# Designing a minibinder against an anti-sigma factor antagonist

The target is an anti-sigma factor antagonist from Pseudomonadota: METKMSLEITVTPEAIDGKRISIKGSLDSNTAPELQRQIDAEITDTTRTTIMDFKELNFLSSAGLRVIFKTKKVMDKNGGKFLLVNLQPQIKKVFEIIKALDGMNVFKDQDEMDDYLTDMQNKVIDEG

The starting design is an 87-residue minibinder: SISDSFSPRIKELAQKIFEAVLAEIKKDGALGATPEEILQYIKKWLKGEGEDIKIEMALELAKNGIPAKDFLIYQVQRLRKALKKLQ

Co-folded model of the target and the binder:
């Protein structure tokens, strides 16, 4: 028996050569393949903008995140824009952490770099 | 300590990152890597081959309220200790 927690996907035009993908419900390992199929069908090498609208997305798993990042890679390769909108706070936090985990540390000056490295050294001493 | 707040799942993912990144540093012969250089190895691996692990780790860190900075500091410290033992 199916639950009411299924996934609903709506793809609509967005300006010239753009697509808006609205996602409602739960994006998990059972439903992520349907999102992938819709993206594969609707997003082409001529798509200039993809907006993913998360307003009604209640749950997001690793399987769903992988579909989202795959789509970002496709849009980056095509030279297009990829935008995520209406992220709920807990989902936004996950994306912020991902950026922190794989982003380059760019320090404005030596003092900022020294402060960061000192923080790491002090925590080693505390655990030592 | 920082690791006291890590769930078993975070520790498991952290170990996978540690082993993979240590192998990359050893392959490059960069046993004298500075903390900043070690951090770049971690981030490069997570952006590339470790993408699935990165995604799972981000979900777990968010679930447990652990800042990415705290996790990164922990991993750099572990890798630095391991590299010193190899010198």
């Amino acid at each position: 028996m199916e639950t009411k927690m299924s996934l609903e996907i709506t793809v609509t035009p967005e300006a010239i050569d753009g697509k808006r993908i609205s996602i409602k419900g739960s994006l998990d390992s059972n439903t992520a393949p349907e999102l992938q199929r819709q993206i594969d069908a609707e997003i082409t090498d001529t798509t200039r903008t993809t907006i993913m609208d998360f307003k009604e997305l209640n749950f997001l798993s690793s399987a769903g995140l992988r579909v989202i990042f795959k789509t970002k890679k496709v849009m980056d390769k095509n030279g297009g824009k990829f935008l995520l909108v209406n992220l709920q706070p807990q989902i936004k936090k996950v994306f912020e952490i991902i950026k922190a985990l794989d982003g380059m540390n760019v320090f404005k000056d030596q003092d900022e770099m020294d402060d960061y490295l000192t923080d790491m050294q002090n925590k080693v001493i505390d655990e030592g | 300590s920082i690791s006291d707040s890590f769930s078993p799942r975070i520790k498991e993912l952290a170990q996978k990152i540690f082993e993979a990144v240590l192998a990359e540093i050893k392959k490059d012969g960069a046993l004298g890597a500075t903390p900043e250089e070690i951090l770049q190895y971690i981030k490069k691996w997570l952006k590339g081959e470790g993408e699935d692990i990165k995604i799972e780790m981000a979900l777990e860190l968010a679930k447990n309220g652990i800042p990415a900075k705290d996790f990164l500091i922990y991993q750099v410290q572990r890798l630095r200790k391991a590299l010193k033992k190899l010198q």

The site is largely hydrophobic. Binder helix 3 lies across target L65, F69, V94, I97 and I98, helix 2 meets target L101 and D102, and helix 4 reaches target Y116 and M120.

All structures and binding outcomes here are computed, with nothing measured experimentally. Each variant carries binder mutations made on the reference, the best design so far, and is compared with it.

## What does Q77A do?

Q77A is predicted to be tolerated. In helix 4, glutamine rests against target K123 and V124, while alanine touches V124 and E127. The long polar side chain appears dispensable, and the starting design remains the reference.

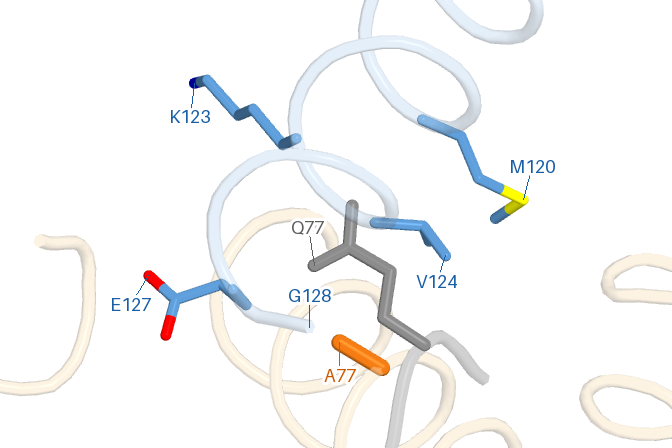
Q77A is shown with the old side chain gray, the new one orange, and target residues including K123, V124 and E127 blue. In every panel, a dashed line is a polar contact in that particular model; the text counts only contacts that most of the models share.

## How does L46G+A68V fare?

L46G+A68V is predicted to be damaging. Glycine in helix 2 gives up leucine's contact with target L101, while valine in helix 4 keeps L101 and adds I97 and A100. Binder L39 and K43 also lose contacts, suggesting a loosened helix 2, though either mutation could be responsible.

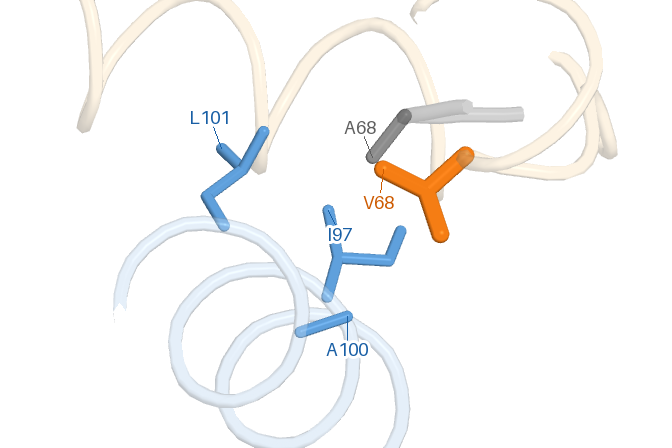
A68V is shown beside target I97, A100 and L101.

## What follows from K43N+M57L?

K43N+M57L is predicted to be advantageous and becomes the reference. In helix 2, lysine's hydrogen bonds to target A100, G103 and N105 give way to asparagine's bond to the L101 backbone. In helix 3, leucine settles against target L101, which methionine only grazes. Either change may outweigh the packing lost by binder L39, L61 and F71.

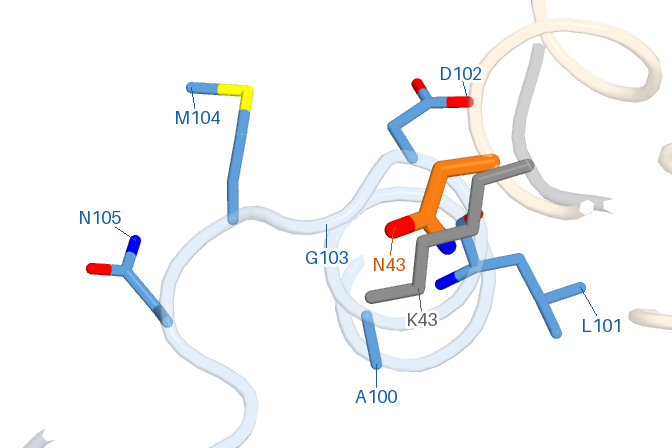
K43N is shown with target A100 through N105.

## Does I55L+R80H matter?

The prediction for I55L+R80H is essentially unchanged, so the reference stays. In helix 3, leucine keeps target L65 and R66 and trades S62 for F69 and I98, plausibly an even exchange. In helix 4, histidine loses only a marginal contact with target Q121.

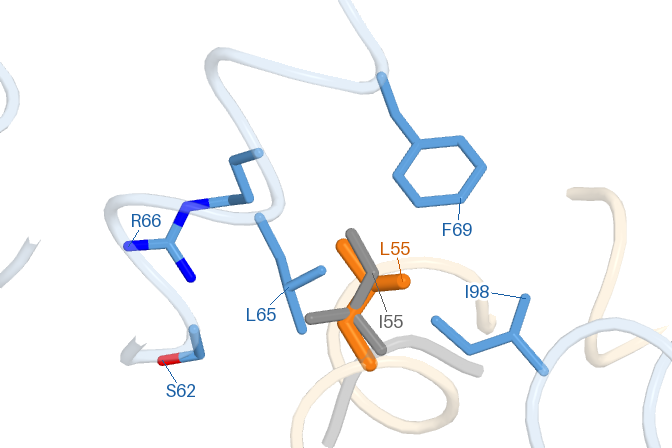
I55L is shown among target S62, L65, R66, F69 and I98.

## What happens with E56T+K69I?

E56T+K69I is predicted to be severely damaging. Position 56 in helix 3 only skims the target before and after, and position 69 in helix 4 stays against target Y116. These contacts do not explain the drop.

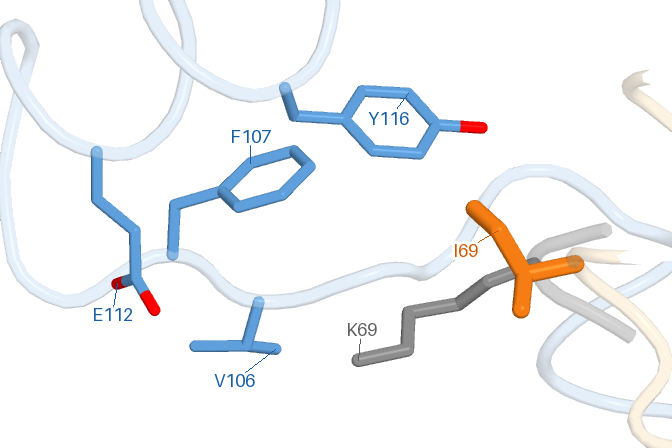
K69I is shown near target V106, F107, E112 and Y116.

## What is the effect of N43Q+K47S?

A damaging effect is predicted for N43Q+K47S. Glutamine loses the hydrogen bond to the target L101 backbone, serine hardly reaches target D102, and the binder shifts. The longer amide may misplace its bonding group, but the two helix 2 mutations are not tested separately.

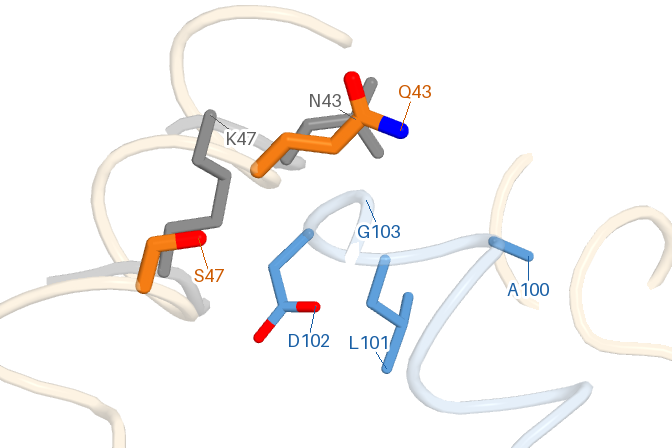
N43Q+K47S is shown with target A100 through G103.

## How does A62T+L72V compare?

A62T+L72V comes out as damaging in the prediction. In helix 3, threonine still touches target K93 and V94 but lacks alanine's backbone hydrogen bond to K93. In helix 4, the shorter valine leaves target L101 for M104 and Y116. Either loss could matter, even though binder A68 gains contact with target L101.

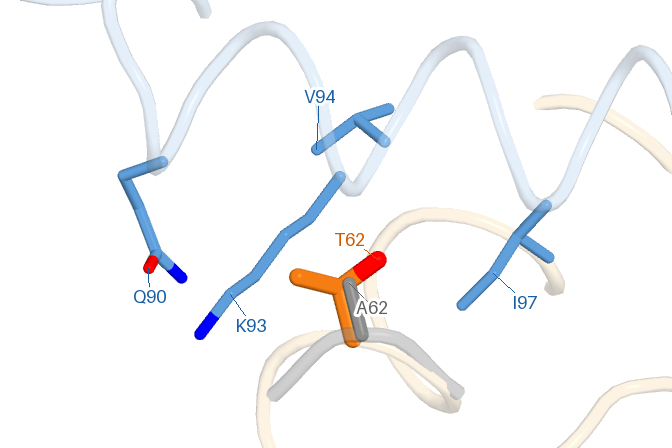
A62T is shown beside target Q90, K93, V94 and I97.

## What does L59S+K69G do?

L59S+K69G is predicted to be highly damaging, and the binder can no longer be placed reliably. In the reference, binder L59 sits against target S62, L65 and V94, and binder K69 against target Y116. Shrinking both probably strips packing from helices 3 and 4 at once.

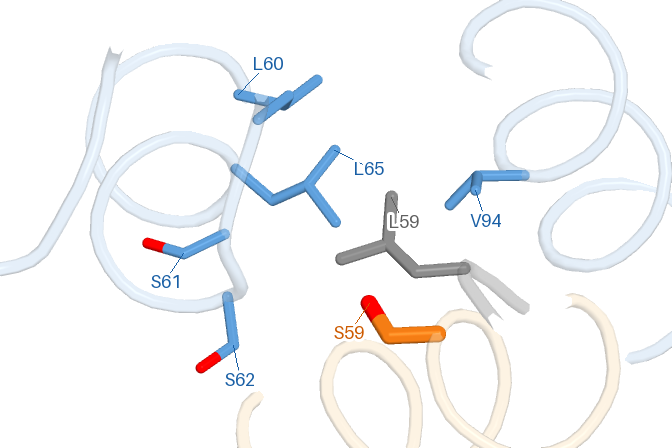
L59S is shown with target L60, S61, S62, L65 and V94.

## What comes of A58W+L61E?

Severe damage is predicted for A58W+L61E, with no dependable model of the complex. Both original helix 3 residues touch target I97, and alanine also meets I98. Tryptophan may be too large for that space, while glutamate would bring charge to a hydrophobic surface.

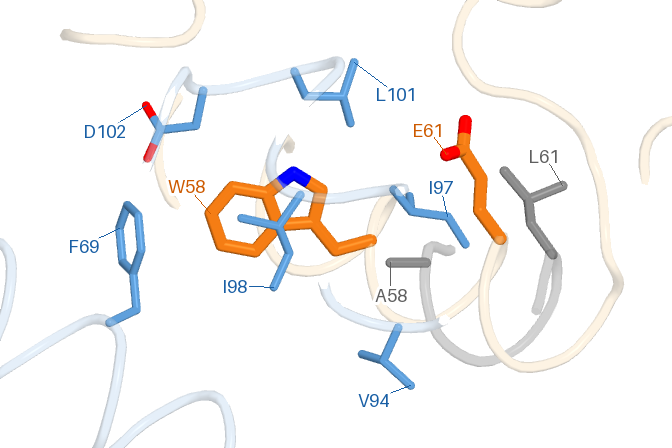
A58W+L61E is shown with target residues including I97, I98 and L101.

## How does E56W+A62W fare?

E56W+A62W is predicted to be strongly damaging and leaves the binder's placement uncertain. Beforehand, binder E56 only brushes target R66, while binder A62 fits against target K93 and V94. Crowding at position 62 is plausible, but both variants that alter E56 fare very poorly, so losing that glutamate may also count.

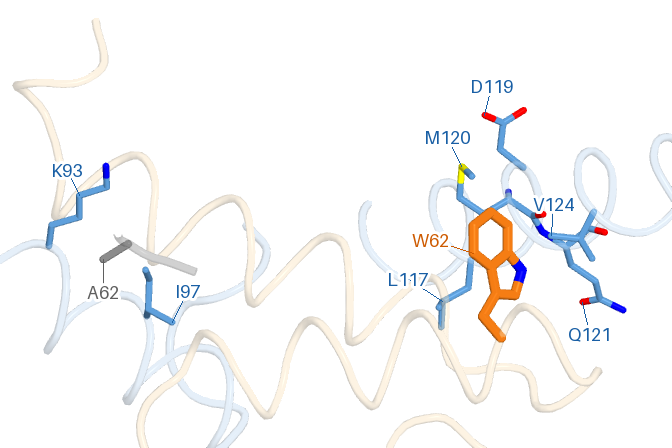
A62W, with the variant laid onto the reference's pose, is shown with target residues including K93 and I97.

## What changes with I55M+I73T?

I55M+I73T is predicted to be tolerated, without displacing the reference. Methionine keeps target L65 and R66 and swaps S62 for F69, while threonine in helix 4 retains target M120. Position 55 seems to accept different hydrophobic shapes.

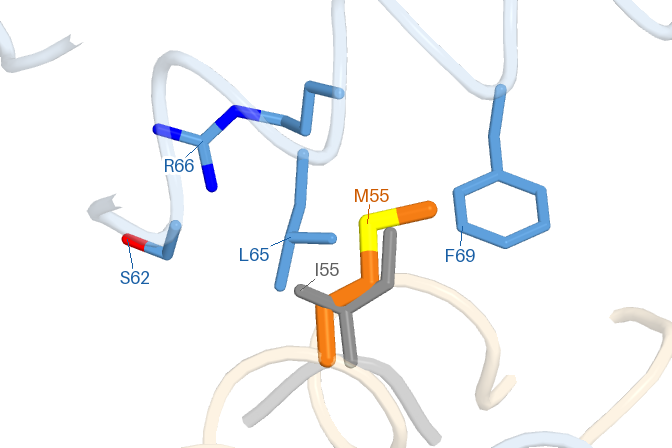
I55M is shown among target S62, L65, R66 and F69.

## What about I55D?

I55D is predicted to be damaging. Of isoleucine's contacts with target S62, L65 and R66, aspartate keeps only L65. A short, charged side chain probably covers this mostly nonpolar patch poorly, despite the nearby arginine.

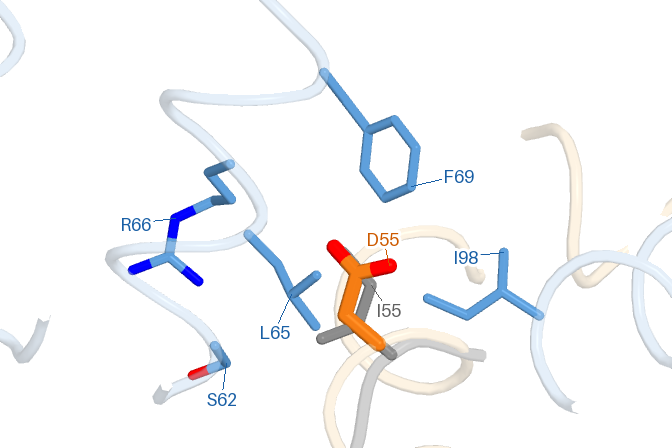
I55D is shown with target S62, L65, R66, F69 and I98.

## What is the effect of E36W+N43H?

E36W+N43H is predicted to be advantageous and is carried forward as the reference. In helix 2, tryptophan reaches target D109, Q110 and M113, where glutamate has no lasting contact. Histidine keeps the hydrogen bond to the target L101 backbone and adds that of G103. Binder P35, L39 and D70 also gain packing. Wider coverage and added backbone bonding may both contribute.

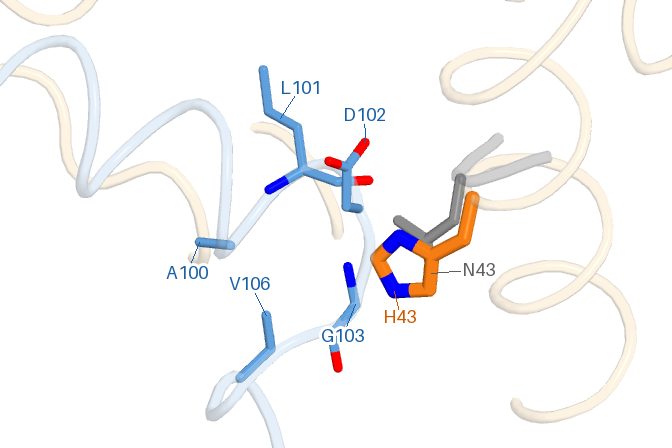
N43H is shown with target A100 through G103 and V106.

## What happens with V76F+K81G?

The prediction marks V76F+K81G as damaging. In helix 4, phenylalanine meets target M120 instead of M113, and glycine loses a faint contact with target E127. Binder P35, W36 and L39 also shed contacts, so the bulky ring or the flexible glycine may disturb how helix 2 sits.

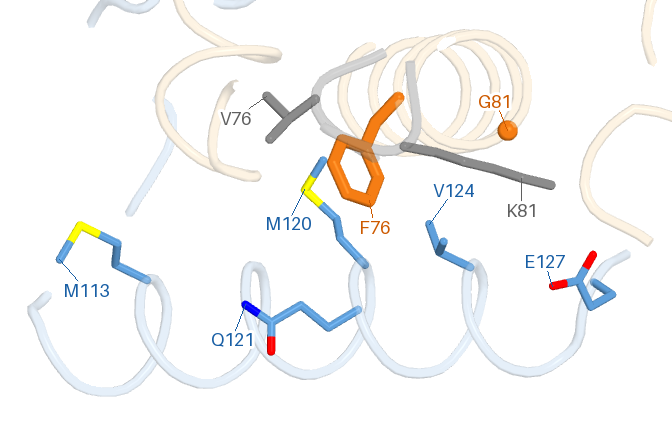
V76F+K81G is shown with target residues including M113, M120 and E127.

## How does I55Y compare?

I55Y is predicted to be advantageous, making this variant the reference. Tyrosine keeps the contacts that isoleucine now makes with target S62, L65, R66 and F69, and adds I98. Leucine also reaches target I98 in an earlier variant with no gain, so the benefit may come from the ring spanning the whole patch.

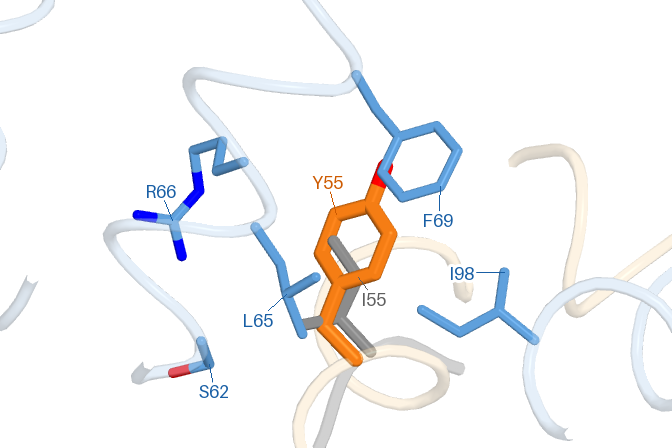
I55Y is shown among target S62, L65, R66, F69 and I98.

## What follows from D52Y+Y55E?

D52Y+Y55E is predicted to be damaging. In helix 3, position 52 loses its salt bridge to target R66, and glutamate at 55 retains only target L65 and F69. This echoes I55D, although the lost salt bridge may share the blame.

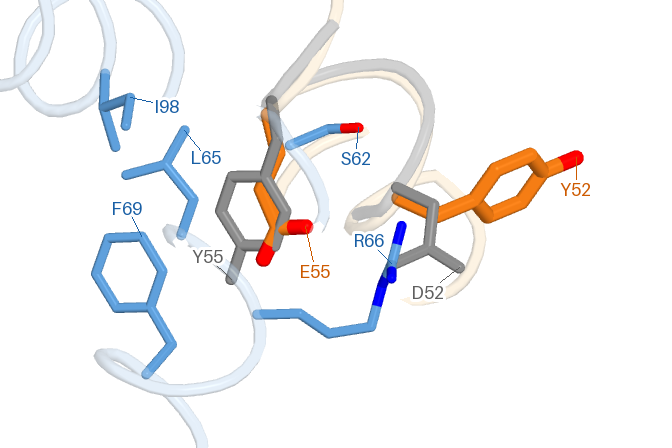
D52Y+Y55E is shown with target residues including L65, R66 and F69.

## What does P35W+L59Q do?

P35W+L59Q is predicted to be severely damaging. Position 35 in helix 2 touches target L117 either way. Glutamine keeps most of leucine's neighbors, losing target S62 and gaining a hydrogen bond to the L60 backbone. The contacts say little about so large a drop, though burying a polar amide or replacing the proline could be costly.

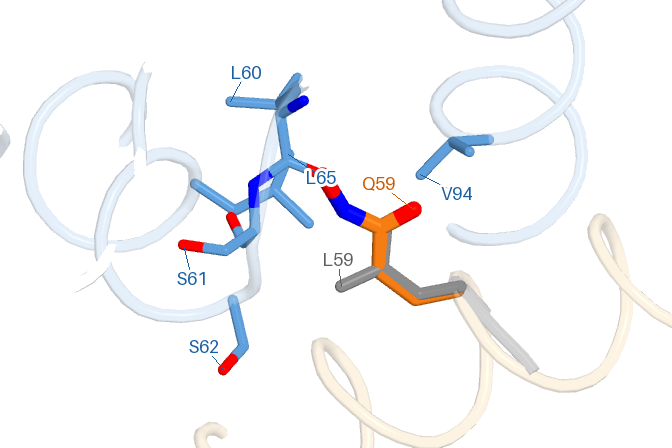
L59Q is shown with target L60, S61, S62, L65 and V94.

## Which design comes out on top?

The best design carries E36W+K43H+I55Y+M57L relative to the start. It is predicted to be far better than the starting design, with a confidently modelled interface.

Its sequence is: SISDSFSPRIKELAQKIFEAVLAEIKKDGALGATPWEILQYIHKWLKGEGEDIKYELALELAKNGIPAKDFLIYQVQRLRKALKKLQ

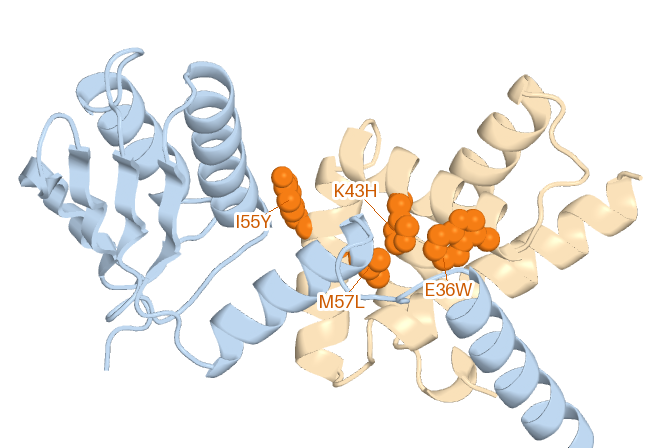
The whole final complex is shown with the target pale blue, the binder pale orange, and side chains that differ from the start as orange spheres.

## What does this target want from a binder?

The predictions favor a hydrophobic face on binder helix 3 against target L65, F69, V94, I97 and I98. The clearest evidence is at binder position 55, where tyrosine does best, leucine and methionine are tolerated, and acidic residues fare poorly. Small A58 and A62 and nonpolar L57, L59 and L61 complete that face. At its edge, binder E51, D52 and K54 form salt bridges with target K73, R66 and D102, respectively.

On helix 2, they favor histidine at 43 bonding to the target backbone at L101 and G103, together with tryptophan at 36 reaching target M113. Binder L46 and L72 cover target L101, while binder K69, I73 and V76 hold helix 4 against the surface around target M113 and Y116.

The predictions disfavor variants with added bulk at binder positions 58, 62 or 76, polar residues at 59 or 61, shortened side chains at 46 or 72, or replacements of E56 or K69. Those warnings come from paired mutations, so the cost of each alone remains uncertain.